# Nanobody variants against a bacterial TUDOR domain protein

The starting design is a 123-residue nanobody (VHH), modelled against strands and loops of a bacterial target, the hypervirulence associated protein TUDOR domain-containing protein.

Target sequence: MQNRTMSYEIHIGDSVEWDWGNGTASGKVTERFTSKVSRTLDGTEVTRNATDDEPAYLVEQEDGSEVLKSASELRSA

Starting design: EVQLVESGGGVVQPGGSLRLSCAASGFTISDYRLYWYRQAAGIERELIASIGVDGRTYYVDSVKGRFTISRDNSENTMYLQMNSLRAEDTGLYYCAAKPSEWPGTPGDAISYWGQGTLVTVSS

Computed backbone of the complex, before any changes:
């Protein structure tokens, strides 16, 4: 239901941001997933249960590090 | 006490090579993303390379193909192999470390910095 009301799609190549601690972090989307996905990122396994209505995205930061985030965790930057 | 100590800097001719080392003490590098930065006179410190806990590497365009970052967790040490050196590579080279965070956390803060090792590329 909440995912149906998000009208703004995130695309590969988009700049996105998310909250961390008292600030924000940002990066560029490199992959999009619409089914369950796991990645080992900096030695830690991260899983998202992506669906067509709430995809997950791999995001690369300026230092080359990656995060895996669901659409609901991200904002367009 | 946590320390990062760079070594291997020196004077080298254009086209030459140097290998820098960054030895860590007081913590184990295996859980840290590691970085090389450089600072030329009058310029802000700039990222040049990073290496994740899984060994995945990242380079800025100006050093890609010439520099190789690597890590040896058993020696608690990171390296930077610098080939085909140019005058613009002259500067202070710093190593840095940031803990990897769960799950796939943002990479926005350096926890530890070295003191720097000087690289001079001149004929």
């Amino acid at each position: 239901m909440q995912n149906r009301t998000m009208s703004y799609e995130i695309h590969i190549g988009d700049s996105v941001e998310w909250d961390w601690g008292n600030g924000t972090a940002s990066g560029k989307v490199t992959e999009r997933f619409t089914s369950k996905v796991s990645r080992t990122l900096d030695g830690t396994e991260v899983t998202r249960n992506a669906t067509d209505d709430e995809p997950a995205y791999l995001v690369e930061q300026e230092d080359g590090s990656e995060v895996l985030k669901s659409a609901s965790e991200l904002r367009s930057a | 006490e946590v320390q990062l100590v760079e070594s291997g800097g020196g004077v080298v001719q254009p086209g030459g090579s140097l290998r820098l080392s960054c030895a860590a003490s007081g913590f184990t590098i295996s859980d840290y993303r590691l970085y090389w930065y450089r600072q030329a006179a009058g310029i802000e410190r700039e990222l040049i390379a990073s290496i994740g806990v899984d060994g995945r590497t990242y380079y800025v365009d100006s050093v890609k193909g010439r520099f190789t970052i690597s890590r040896d967790n058993s020696e608690n040490t990171m390296y930077l192999q610098m080939n085909s050196l140019r005058a613009e590579d002259t500067g202070l080279y710093y190593c840095a470390a940031k803990p990897s965070e769960w799950p796939g956390t943002p990479g926005d803060a350096i926890s530890y910095w070295g003191q720097g090792t000087l690289v001079t590329v001149s004929s």

Numbering runs sequentially along each chain, not by an antibody scheme. All structures and outcomes here are computed, not measured.

Binder residues R33, Y35, L47, S50, Y58 and K98 surround target D63. Binder R33 also forms a salt bridge with target D42, as R56 does with target E66, while CDR3 lies across target W20, A25, V46 and Q61. Each trial mutates the template, meaning the best design so far, and mutations carry forward only when they improve on it.

## Trial 1: S100K and E101A

In CDR3, S100 rests against target D42, and E101 has no stable contact. If both mutations are made, binding is likely to be comparable. The new residues only graze the target, and binder Y58 loses its hydrogen bond to the target E62 backbone. Despite its charge, K100 forms no salt bridge with D42.

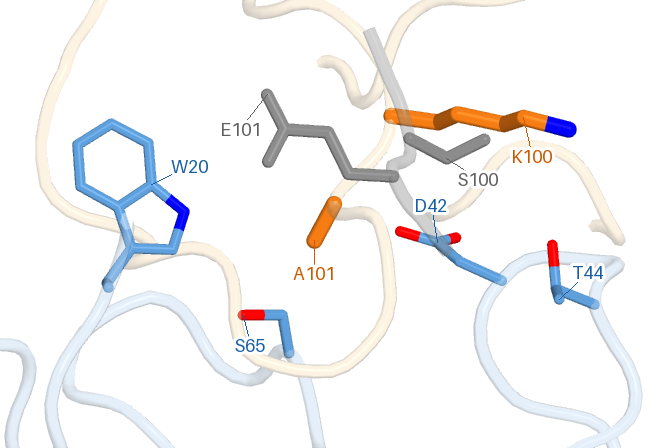
S100K and E101A near target W20, D42, T44 and S65, with old side chains gray, new ones orange and target residues blue. Each close-up shows one of several predicted models, with close polar atoms joined by dashes; only those that persist from model to model count as bonds in the text.

## Trial 2: K98R and G104P

In CDR3, K98 pairs with target D63, and G104 brushes target E66 and V67. Predicted binding against the template: equivalent. R98 keeps the salt bridge, as suits another long, positive side chain, and P104 lightly touches target W20 and V67. Added contacts from binder Y58, S100 and W102 bring no clear benefit.

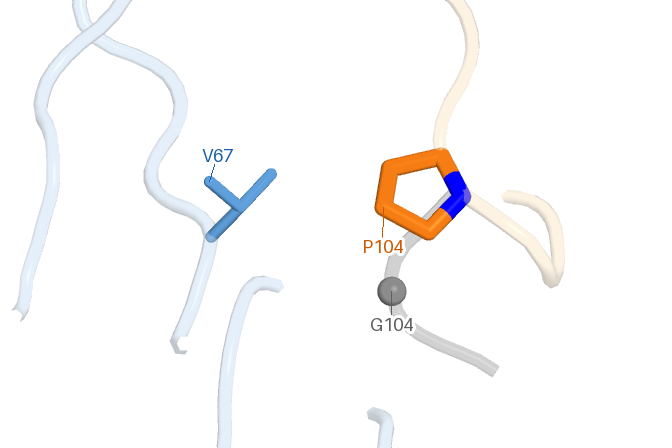
G104P near target V67, with the old binder laid onto the new pose.

## Trial 3: R56L

R56 in CDR2 forms a salt bridge with target E66 and hydrogen-bonds to the target G64 backbone. With leucine here, predicted binding holds. L56 makes no lasting contact, while binder S100 gains a hydrogen bond to the target D42 backbone. The salt bridge seems dispensable, or its loss is offset.

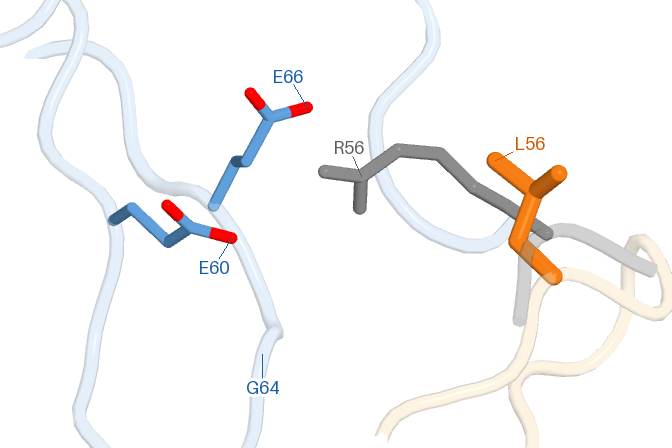
R56L with target E60, G64 and E66.

## Trial 4: P106H

P106 in CDR3 sits against target W20 and A25. The variant is predicted to bind about as strongly as the template. H106 only skims target E62, and binder Y58 loses its hydrogen bond to that residue's backbone. The contacts do not explain why these losses are tolerated.

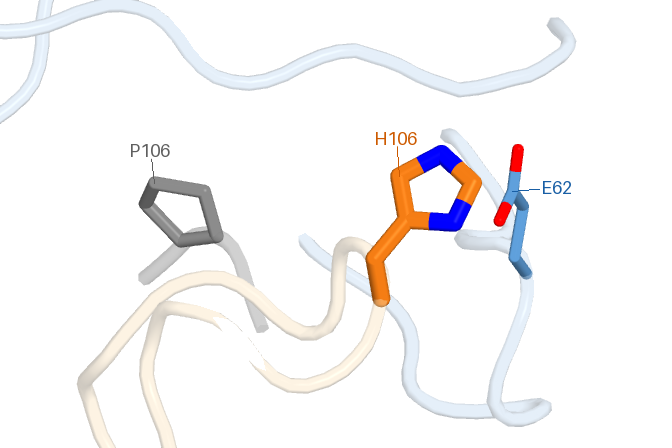
P106H near target E62, with the old binder laid onto the new pose.

## Trial 5: G52R

G52 in CDR2 lies just within reach of target D42. For predicted binding, the mutation is highly detrimental. The variant cannot be placed reliably on the target. Glycine has no side chain, and there is probably no room for arginine so near the target loop.

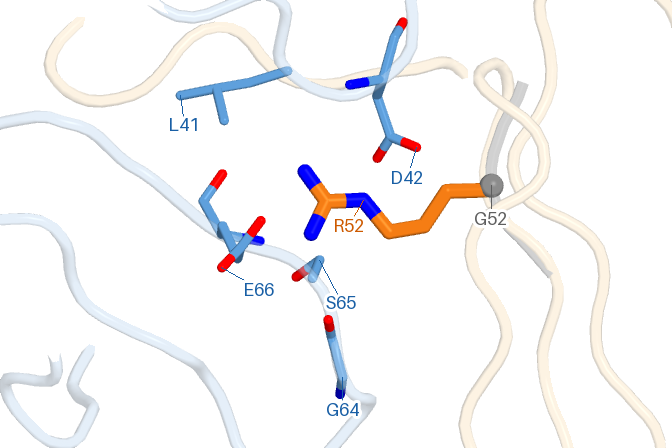
G52R laid onto the earlier design's pose, with target L41, D42, G64, S65 and E66.

## Trial 6: K98Y

K98 in CDR3 offers its positive charge to target D63. If tyrosine replaces it, binding is likely to be far poorer. No dependable pose emerges. Since arginine is tolerated in trial 2, the rigid ring, the missing charge or both may be responsible.

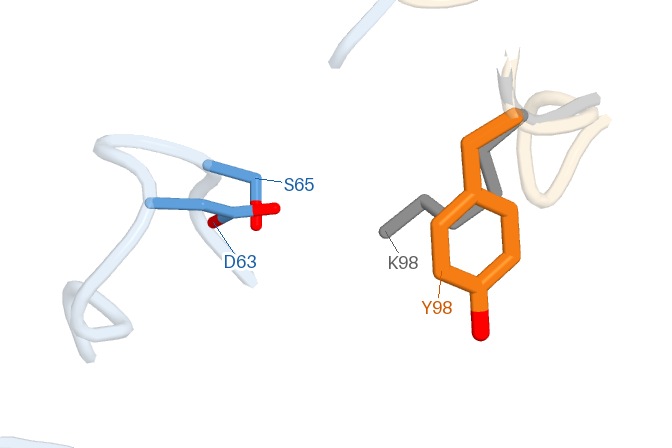
K98Y laid onto the earlier design's pose, with target D63 and S65.

## Trial 7: P103L

P103 in CDR3 leans on target V46. Predicted binding against the template: better, so P103L carries forward. L103 lies against target L41 and D42, and its longer hydrophobic side chain plausibly suits L41. Binder K98 loses its salt bridge with target D63, but in the new template R33 forms one, and the G104 backbone hydrogen-bonds to target W18.

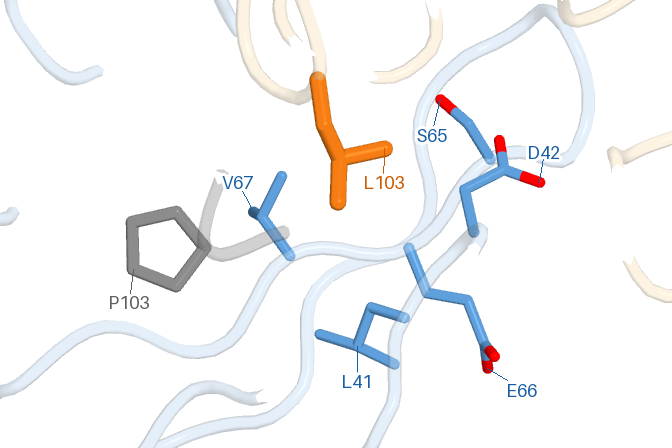
P103L with target L41, D42, S65, E66 and V67, the old binder laid onto the new pose.

## Trial 8: R33H

R33 in CDR1 forms salt bridges with target D42 and D63, hydrogen-bonds to the D63 backbone and touches target S65. The computed consequence is that binding worsens sharply. H33 makes only a hydrogen bond to D42. Shorter and mostly uncharged, histidine probably cannot link the acidic loops.

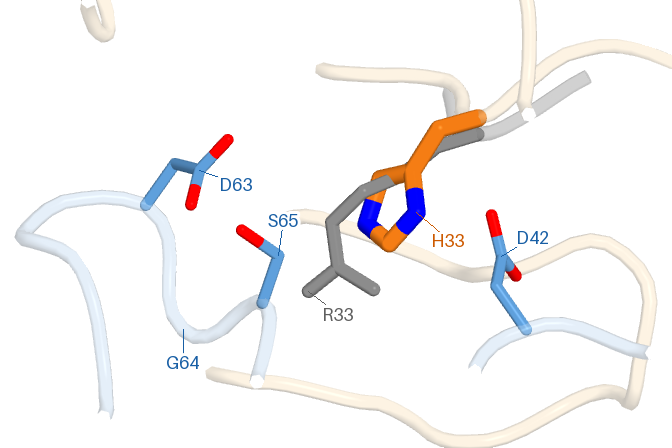
R33H with target D42, D63, G64 and S65.

## Trial 9: Y35R and G104T

Y35 in CDR1 rests on target D63 and hydrogen-bonds to it, while G104 in CDR3 bonds through its backbone to target W18. The variant is expected to bind far less strongly than the template. Its placement is uncertain. Losing tyrosine's fit or glycine's flexibility could matter, but the effects cannot be separated.

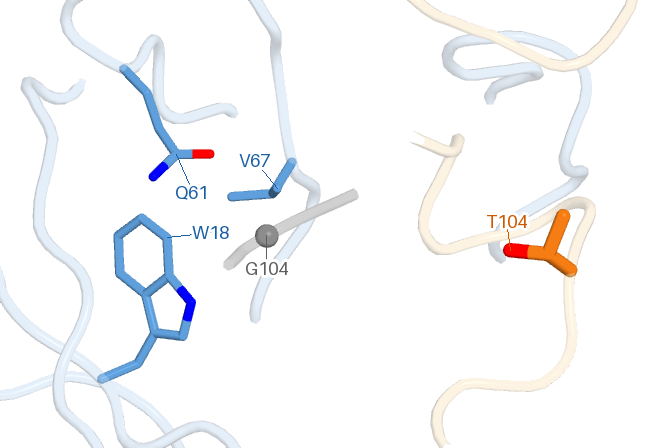
G104T laid onto the earlier design's pose, with target W18, Q61 and V67.

## Trial 10: P99D

P99 in CDR3 has no persistent target contact. As far as predicted binding goes, the mutation is detrimental. D99 also stays off the target, yet binder R33 loses its salt bridge with target D63, and T105 its backbone hydrogen bond to target Q61. Proline may hold the loop in shape, or an added negative charge may suit this acidic site poorly.

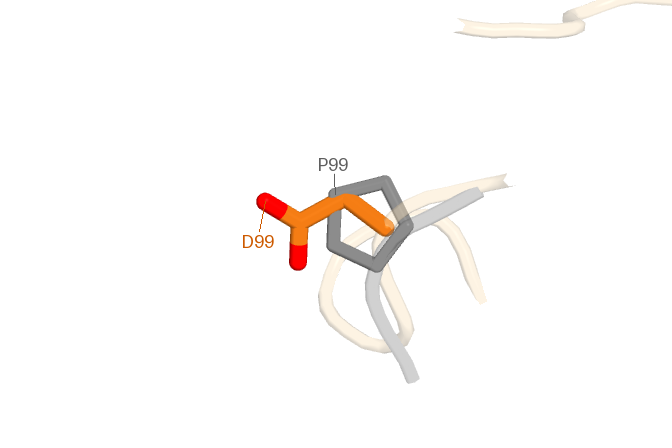
P99D, with no target residue close enough to draw.

## Trial 11: S50Q and G107R

S50 in CDR2 hydrogen-bonds to the target D63 backbone, and G107 in CDR3 grazes target Q61 and D63. If both are mutated, binding is likely to be much poorer. The model finds no convincing pose. Either larger side chain could crowd the D63 loop.

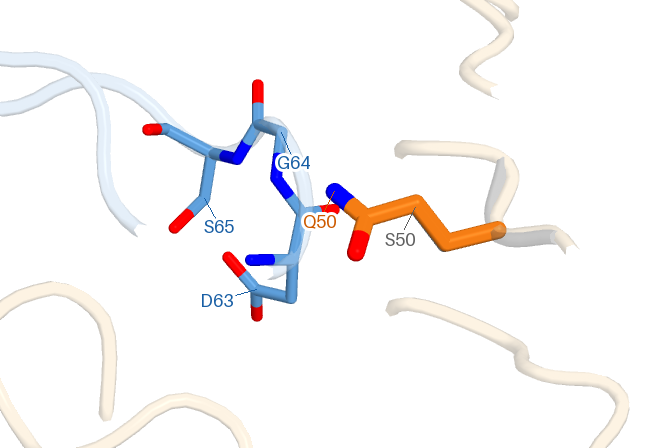
S50Q laid onto the earlier design's pose, with target D63, G64 and S65.

## Trial 12: S100A and G107V

In CDR3, S100 now only brushes target D42, as G107 does target Q61 and D63. Predicted binding against the template: better, and both mutations carry forward. A100 remains in marginal contact, while V107 settles against target Q61, E62 and D63. Compact valine may fill a gap there, although neither mutation is tested alone.

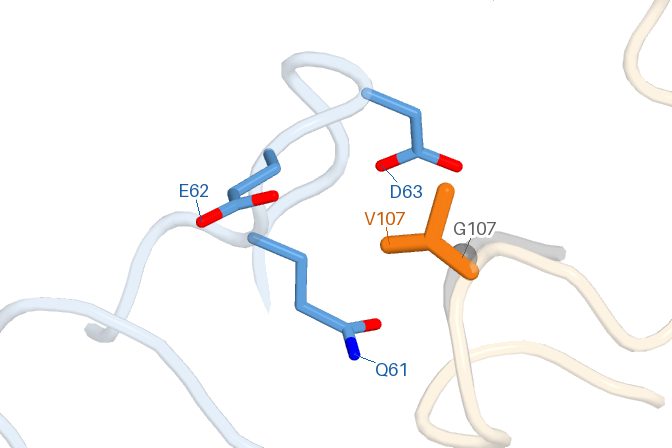
G107V with target Q61, E62 and D63.

## Trial 13: R33S

R33 in CDR1 still links target D42 and D63 and touches S65. With serine here, modelled binding worsens. S33 offers only a hydrogen bond to D42. As with histidine, the likely cost is the loss of arginine's reach and charge.

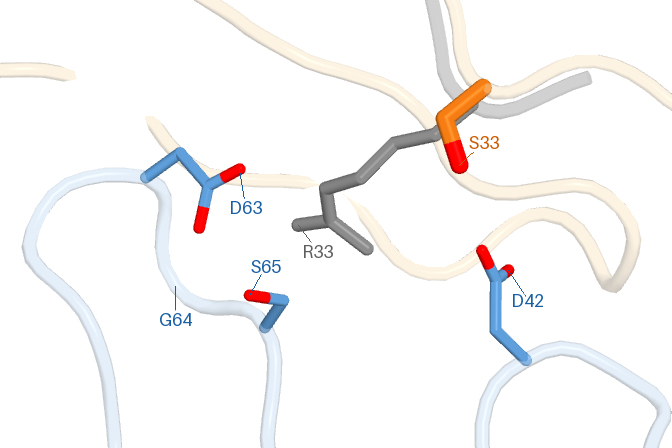
R33S with target D42, D63, G64 and S65.

## Trial 14: R33P and G104K

R33 in CDR1 spans the target's acidic loops, and the G104 backbone in CDR3 bonds to target W18. The variant is predicted to bind much more weakly than the template. No reliable arrangement is found. Other replacements suggest that losing R33 contributes, but the share due to K104 is unknown.

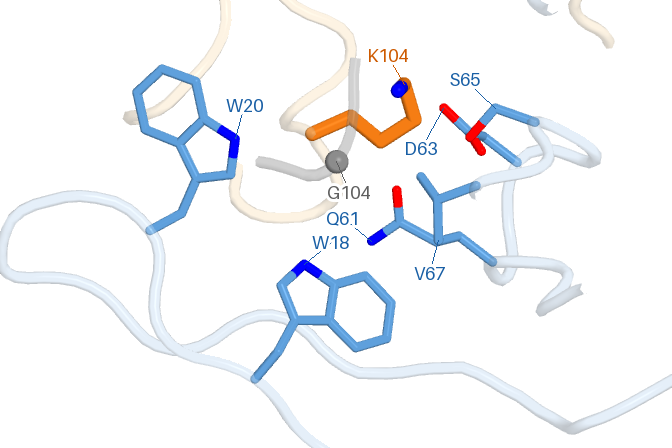
G104K laid onto the earlier design's pose, with target W18, W20, Q61, D63, S65 and V67.

## Trial 15: G104F

G104 in CDR3 meets target W18 through a backbone hydrogen bond. For computed binding, phenylalanine is strongly detrimental. F104 keeps that bond and presses on target V46 and V67, while binder L103 loses its contact with V67. The ring may displace its neighbor. Proline is tolerated in trial 2, on an earlier template, so bulk is a likelier problem than a strict need for glycine.

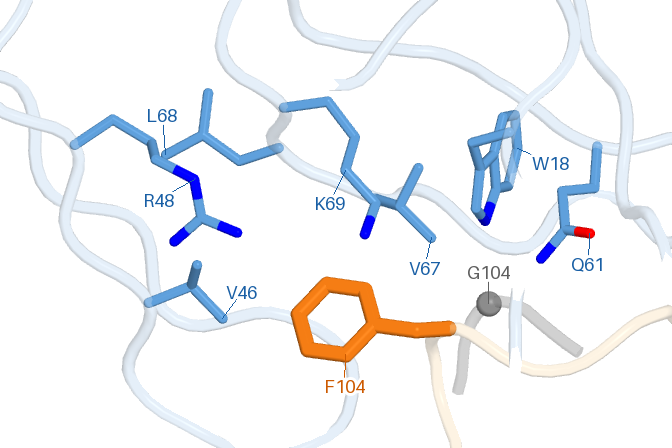
G104F among target residues including W18, V46, Q61 and V67.

## Trial 16: T105S

T105 in CDR3 lies against target W20, and its backbone hydrogen-bonds to target Q61. If serine replaces it, binding is likely to be better, so T105S carries forward. S105 keeps these interactions, binder W102 comes to rest on W20, and L103 loses its packing against target D42. Removing a methyl group may let the loop settle around the target tryptophan.

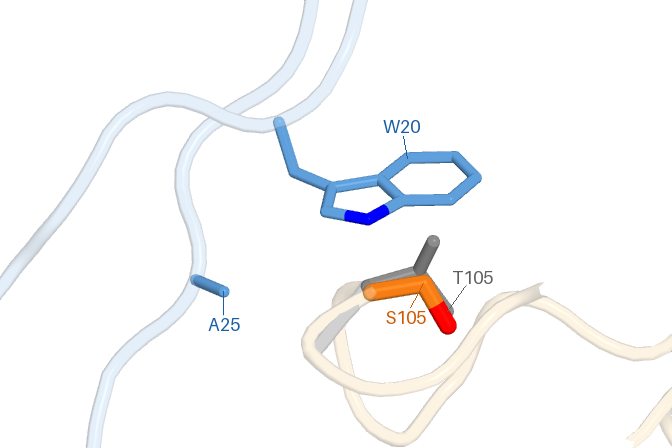
T105S with target W20 and A25.

## The resulting design

The best design carries P103L, S100A, T105S and G107V. It is predicted to bind far better than the start, with a confidently modelled interface.

Final sequence: EVQLVESGGGVVQPGGSLRLSCAASGFTISDYRLYWYRQAAGIERELIASIGVDGRTYYVDSVKGRFTISRDNSENTMYLQMNSLRAEDTGLYYCAAKPAEWLGSPVDAISYWGQGTLVTVSS

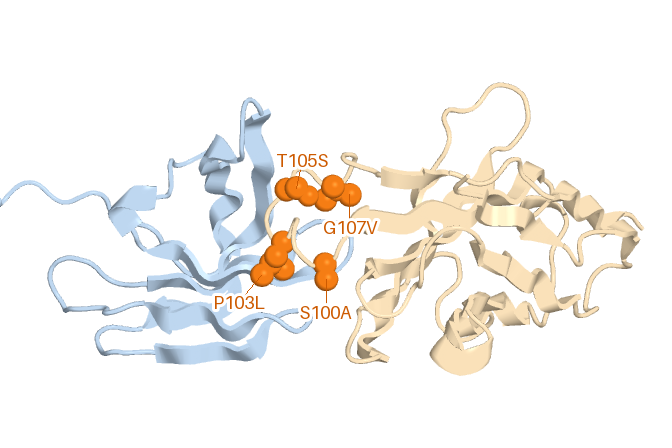
The whole final complex, with the target pale blue, the binder pale orange and side chains that differ from the start as orange spheres.

## What this target wants from a binder

The predictions favor arginine at binder position 33, long enough to pair with target D42 and D63. Binder Y35, L47, S50 and Y58 complete the setting for D63, though none is varied alone. Position 98 accepts lysine or arginine, while 56 and 106 each tolerate a quite different residue.

In CDR3, they favor leucine at 103 against target L41 and V67, glycine at 104 beside target W18, and a small serine at 105 by target W20. Valine at 107, tested together with alanine at 100, covers target Q61 to D63.

They argue against shortening binder R33, replacing P99 with aspartate, putting tyrosine at 98, or adding bulky side chains at 52 and 104.